User: The target is a treble clef zinc finger domain-containing protein from Chloroflexota: MGKISPEYNLKVLYPDIAKQWDIKKNHPLKPEDFTPGSGKKKIWWICEKQHSYDSTIKSRTRGTGCSMCCLESRK
The starting binder is a nanobody: QVQLQESGGGLVQAGGSLRLSCAASGSTSSISFMGWYRQAPGKEREFVAGINSDGRITYADSVKGRFTISRDNDTVYLQMNSLKPEDTAVYYCAAFIDDDDDDYYATVYWGQGTQVTVSS
Where do they meet?

Reply: The nanobody's CDR loops and nearby framework cover the target's N-terminal stretch, including Tyr8, and its loop from Phe34 to Lys41. Numbering is sequential along each chain, not an antibody scheme. All structures and binding outcomes here are computer predictions, not measurements.

User: Does mutating the binder's phenylalanine 96 to methionine and tyrosine 104 to serine enhance affinity?

Reply: No, predicted affinity is greatly diminished. These CDR3 rings rest against the target's Tyr8 and Phe34, respectively. With both gone, no reliable pose emerges.

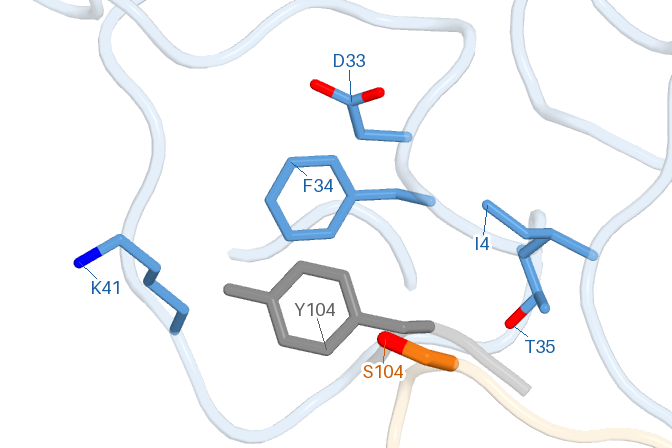
Tyrosine 104 to serine near target Asp33 and Phe34, with the old side chain gray, the new orange and target residues blue. Each close-up shows one of several predicted models, with close polar atoms joined by dashes; the description keeps to bonds found in a majority of the models.

User: Would phenylalanine 96 to leucine alone hurt the binder's grip?

Reply: Yes, modelled binding weakens sharply, and the placement becomes uncertain. Leucine is hydrophobic too, but probably cannot match a flat ring against the target's Tyr8.

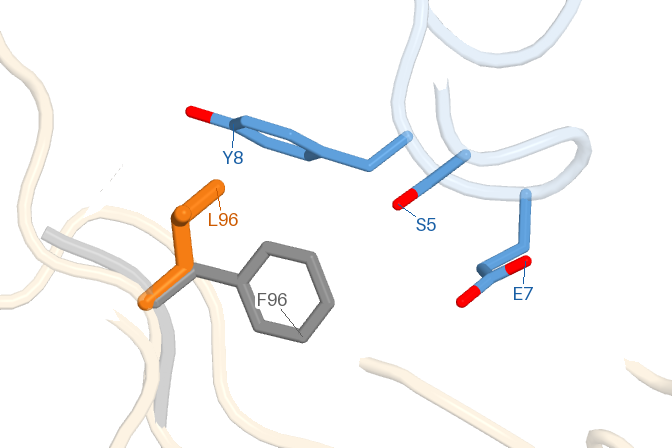
Phenylalanine 96 to leucine, laid onto the earlier pose, near target Glu7 and Tyr8.

User: Is combining threonine 58 to aspartate, aspartate 98 to asparagine and aspartate 103 to tyrosine deleterious?

Reply: Yes, severely so in the prediction, leaving no dependable pose. Originally, binder Thr58 grazes target Val12 and Leu13, Asp98 hydrogen-bonds to target Tyr8, and Asp103 grips the target's loop. This step cannot apportion blame.

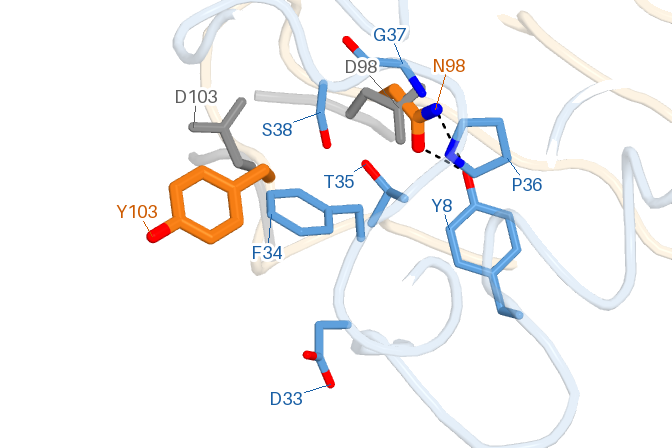
Aspartate 103 to tyrosine and aspartate 98 to asparagine near target Tyr8, Thr35 and Ser38.

User: Does aspartate 103 to tyrosine alone raise, lower or preserve binding?

Reply: It lowers predicted binding, less than the triple mutation does, and the pose is again unresolved. Asp103 hydrogen-bonds to the target's Ser38 and the backbone of Gly39, Lys40 and Lys41. A compact carboxylate suits backbone NH groups in a way tyrosine probably cannot.

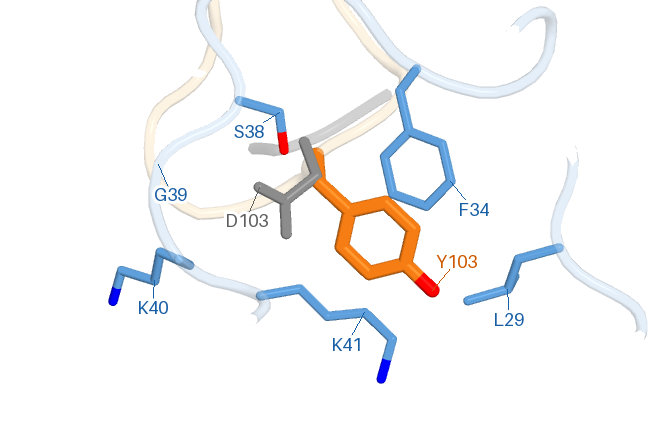
Aspartate 103 to tyrosine near target Ser38, Gly39, Lys40 and Lys41.

User: Does serine 32 to tyrosine with phenylalanine 33 to leucine improve binding?

Reply: No, computed binding is much worse, with no trustworthy pose. In CDR1, Ser32 hydrogen-bonds to target Tyr8, while Phe33 lies against target Tyr8 and Leu13. Added bulk or the missing ring could be responsible.

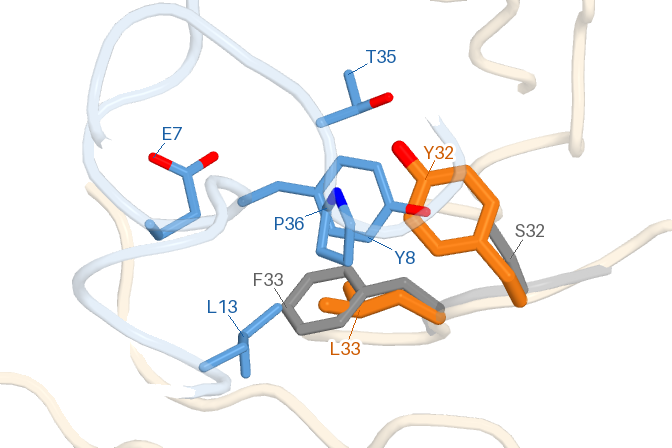
Serine 32 to tyrosine and phenylalanine 33 to leucine, laid onto the earlier pose, near target Tyr8 and Leu13.

User: Do asparagine 52 to phenylalanine, threonine 58 to lysine and aspartate 98 to glutamate enhance affinity?

Reply: Yes, predicted affinity is enhanced, making this the current lead. In CDR2, Phe52 trades a hydrogen bond to target Tyr14 for packing against Tyr8, Tyr14 and Pro36. Binder Lys58 reaches the target's Leu13 backbone and Tyr14. The longer Glu98 keeps its bond to target Tyr8 and adds bonds to Thr35 and the Gly37 backbone. Salt bridges to target Asp16 and Lys58 disappear, while one to Glu7 forms. No single mutation can be credited.

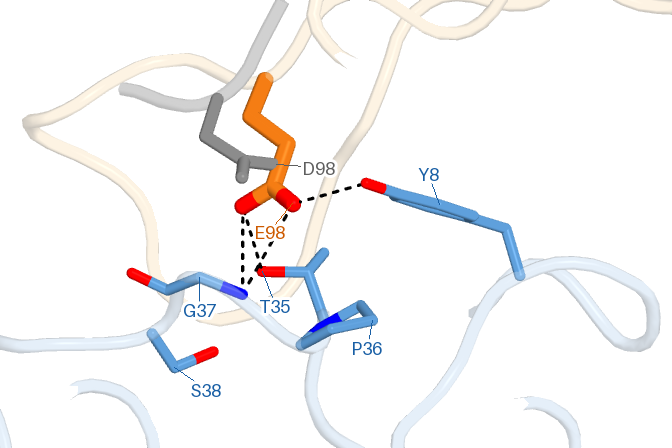
Aspartate 98 to glutamate near target Tyr8, Thr35 and Gly37.

User: Would phenylalanine 96 to methionine, aspartate 101 to tryptophan and aspartate 102 to glutamate hurt that grip?

Reply: Yes, they are expected to weaken it. Met96 still meets target Tyr8, Trp101 only brushes target Lys40 as before, and Glu102 loses its faint contact there. Binder Arg45 loses its salt bridge to target Glu7, but the cause of the decline is unclear.

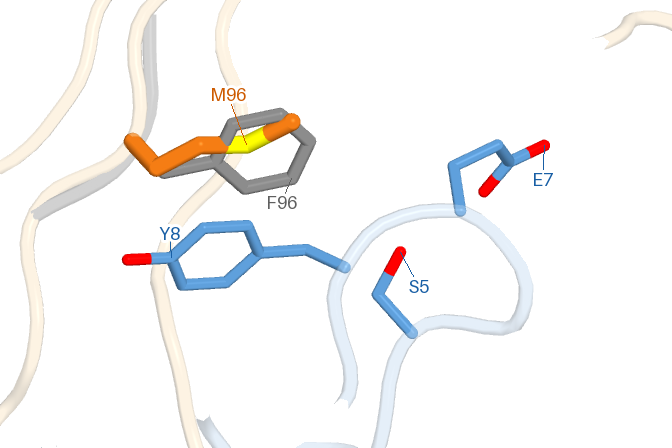
Phenylalanine 96 to methionine near target Ser5, Glu7 and Tyr8.

User: Is phenylalanine 33 to isoleucine deleterious?

Reply: Yes, strongly in the model, which finds no convincing pose. Branched isoleucine probably cannot cover the target's Tyr8 and Leu13 as the ring does, consistent with the earlier leucine variant.

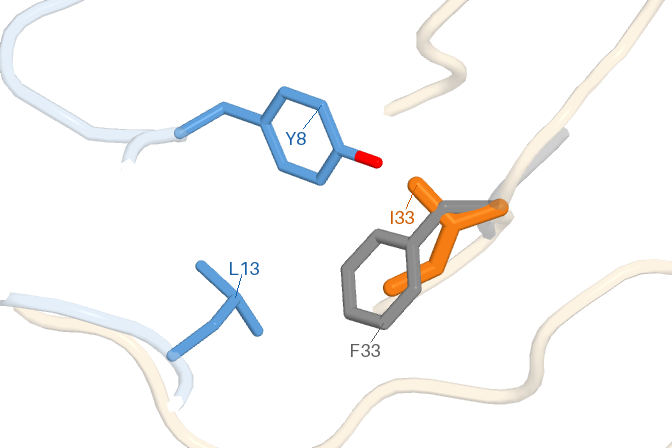
Phenylalanine 33 to isoleucine near target Tyr8 and Leu13.

User: Do phenylalanine 96 to glutamine, glutamate 98 to leucine and tyrosine 104 to valine raise, lower or preserve binding?

Reply: They lower predicted binding steeply and leave the pose undetermined. The rings contacting target Tyr8 and Phe34 are removed together, and leucine's side chain cannot make Glu98's hydrogen bonds.

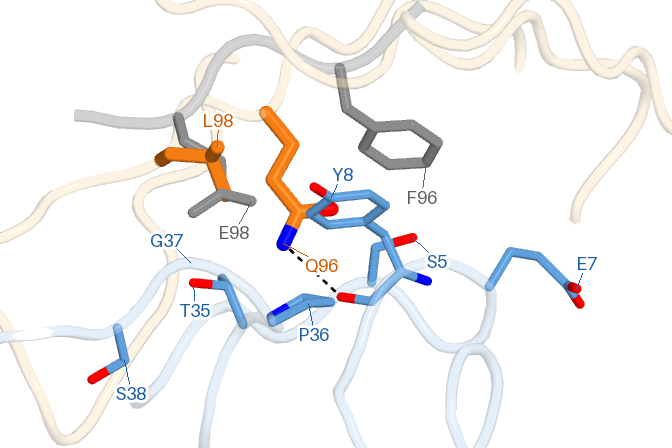
Glutamate 98 to leucine and phenylalanine 96 to glutamine near target Tyr8, Thr35 and Gly37.

User: Do lysine 58 to tyrosine, aspartate 103 to serine and tyrosine 104 to methionine improve binding?

Reply: No, modelled binding is far worse, without a credible pose. The binder gives up the lysine bonded to target Leu13, the carboxylate holding the loop, and the ring against target Asp33 and Phe34. Any of these could matter.

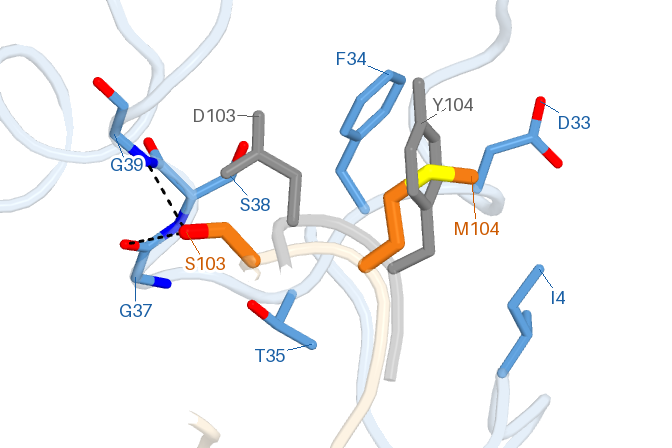
Aspartate 103 to serine and tyrosine 104 to methionine near target Phe34, Ser38 and Gly39.

User: Do arginine 56 to histidine, phenylalanine 96 to tryptophan and tyrosine 104 to threonine enhance affinity over the current lead?

Reply: No, computed affinity is diminished. His56 swaps a hydrogen bond to target Tyr14 for one to the Thr61 backbone. Trp96 packs against target Glu7 as well as Tyr8, and Thr104 adds a backbone bond to target Ile4. However, binder Arg45, Phe47 and Phe52 lose target Glu7, Val12 and Tyr14, respectively, which may outweigh those gains.

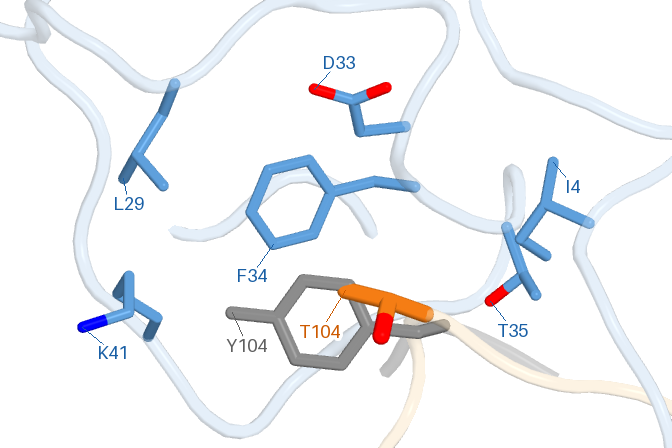
Tyrosine 104 to threonine near target Ile4, Asp33 and Phe34.

User: Would aspartate 102 to serine hurt the grip?

Reply: No, it is predicted to improve it, and becomes the current lead. Both residues merely skim target Lys40, so the benefit looks indirect. Binder Asp103 now bonds to target Ser38 through its side chain, and Tyr105 gains packing on target Ile4, although the Glu7 salt bridge drops out.

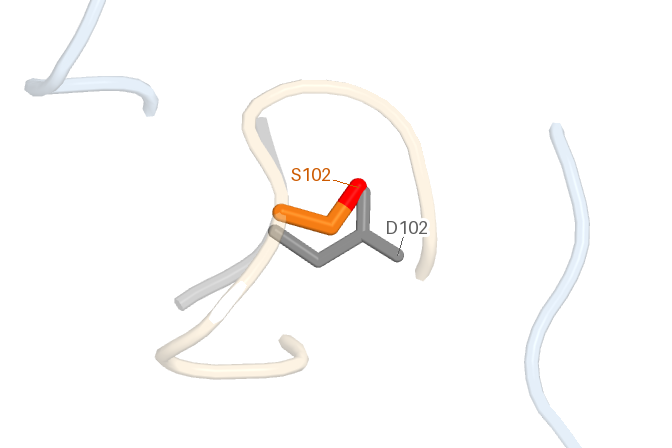
Aspartate 102 to serine, with no target residue close enough to draw.

User: Is serine 102 to tyrosine deleterious?

Reply: Yes, the predicted loss is large. Tyrosine finds no stable target contact, and binder Asp103 reverts to a backbone bond with target Ser38. Bulk here may disturb CDR3, though the contacts hardly explain so large a drop.

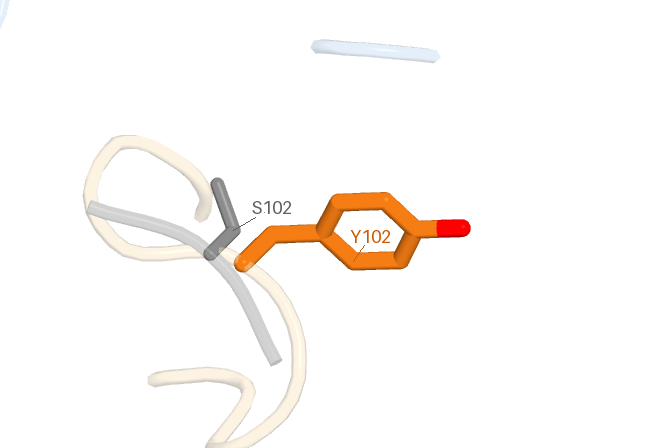
Serine 102 to tyrosine, with no target residue close enough to draw.

User: Does arginine 56 to glutamate with aspartate 103 to asparagine raise, lower or preserve binding?

Reply: It lowers modelled binding greatly. Glu56 keeps a hydrogen bond to target Tyr14, but Asn103 loses those to the target's Lys40 and Lys41 backbone, and binder Lys58 releases target Leu13. The missing charge at 103 is a plausible cause, though not isolated.

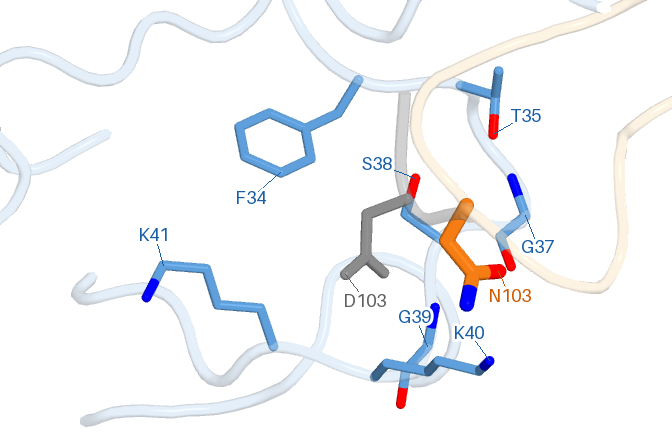
Aspartate 103 to asparagine near target Ser38, Gly39, Lys40 and Lys41.

User: Does aspartate 103 to glycine improve binding?

Reply: No, predicted binding is worse. Gly103 retains only the backbone bond to target Thr35. Binder Asp101 picks up backbone bonds to target Gly39 and Lys40, apparently without replacing the carboxylate's hold.

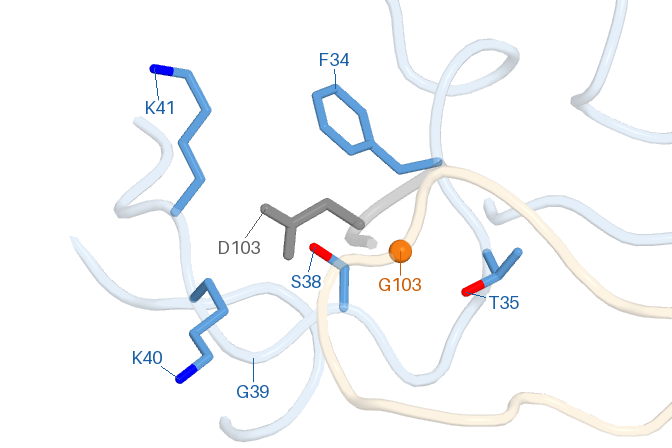
Aspartate 103 to glycine near target Thr35, Gly39 and Lys40.

User: Do aspartate 100 to proline and valine 108 to serine enhance affinity?

Reply: Yes, computed affinity is enhanced, and both enter the current lead. Position 100 still only grazes target Lys40, and 108 has no lasting target contact either way. Proline might stiffen CDR3, but the contacts do not explain the gain.

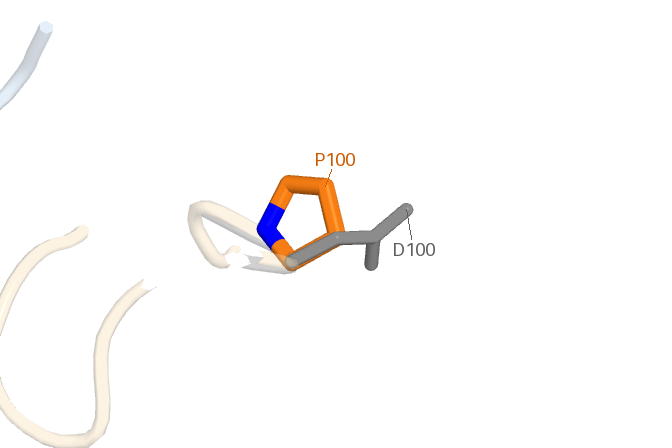
Aspartate 100 to proline, with no target residue close enough to draw.

User: Would arginine 56 to isoleucine with tyrosine 104 to histidine hurt the grip?

Reply: No, predicted binding holds about steady, so the current lead stays. Ile56 gives up the hydrogen bond to target Tyr14. His104 loses packing on target Ile4 but keeps Phe34 and bonds to the Asp33 backbone, perhaps compensating.

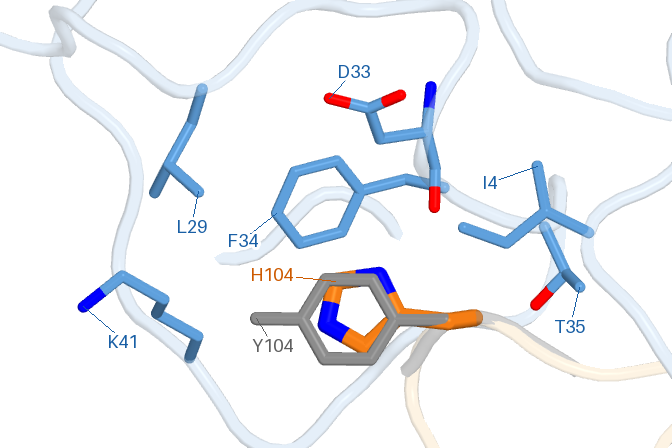
Tyrosine 104 to histidine near target Ile4, Asp33 and Phe34.

User: Which design is best overall?

Reply: The one carrying Phe52, Lys58, Glu98, Pro100, Ser102 and Ser108 is predicted to bind far better than the start, with a confidently modelled interface: QVQLQESGGGLVQAGGSLRLSCAASGSTSSISFMGWYRQAPGKEREFVAGIFSDGRIKYADSVKGRFTISRDNDTVYLQMNSLKPEDTAVYYCAAFIEDPDSDYYATSYWGQGTQVTVSS

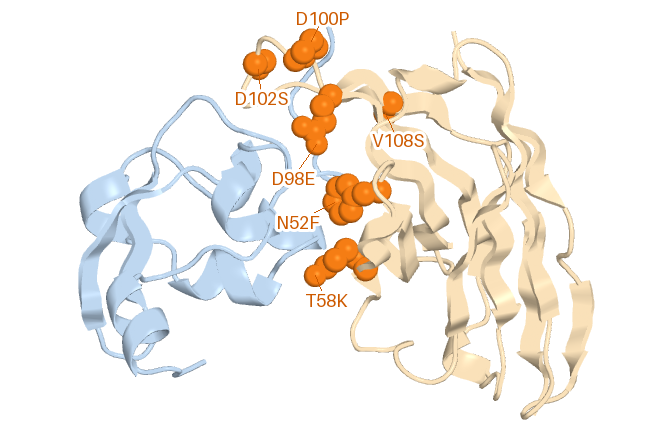
The final complex, with the target pale blue, the binder pale orange and side chains differing from the start as orange spheres.

User: What does this target want from a binder?

Reply: The predictions favor aromatic rings around the target's Tyr8. Phenylalanine at binder positions 33 and 96 has the clearest support, since a single aliphatic replacement at either is very costly. Phe52 extends that cluster, although its benefit is seen only together with Lys58 and Glu98.

For the target's loop, they favor carboxylates: glutamate at binder 98 reaching Thr35 and Gly37, and especially aspartate at 103 holding Ser38 through Lys41. Against target Phe34, a ring at binder 104 looks preferable, though it is never varied alone.

At the edge, they favor a small serine at binder 102, and proline at 100 paired with serine at 108. Avoid bulk at 102, aliphatic substitutes at 33 or 96, and losing the aspartate at 103.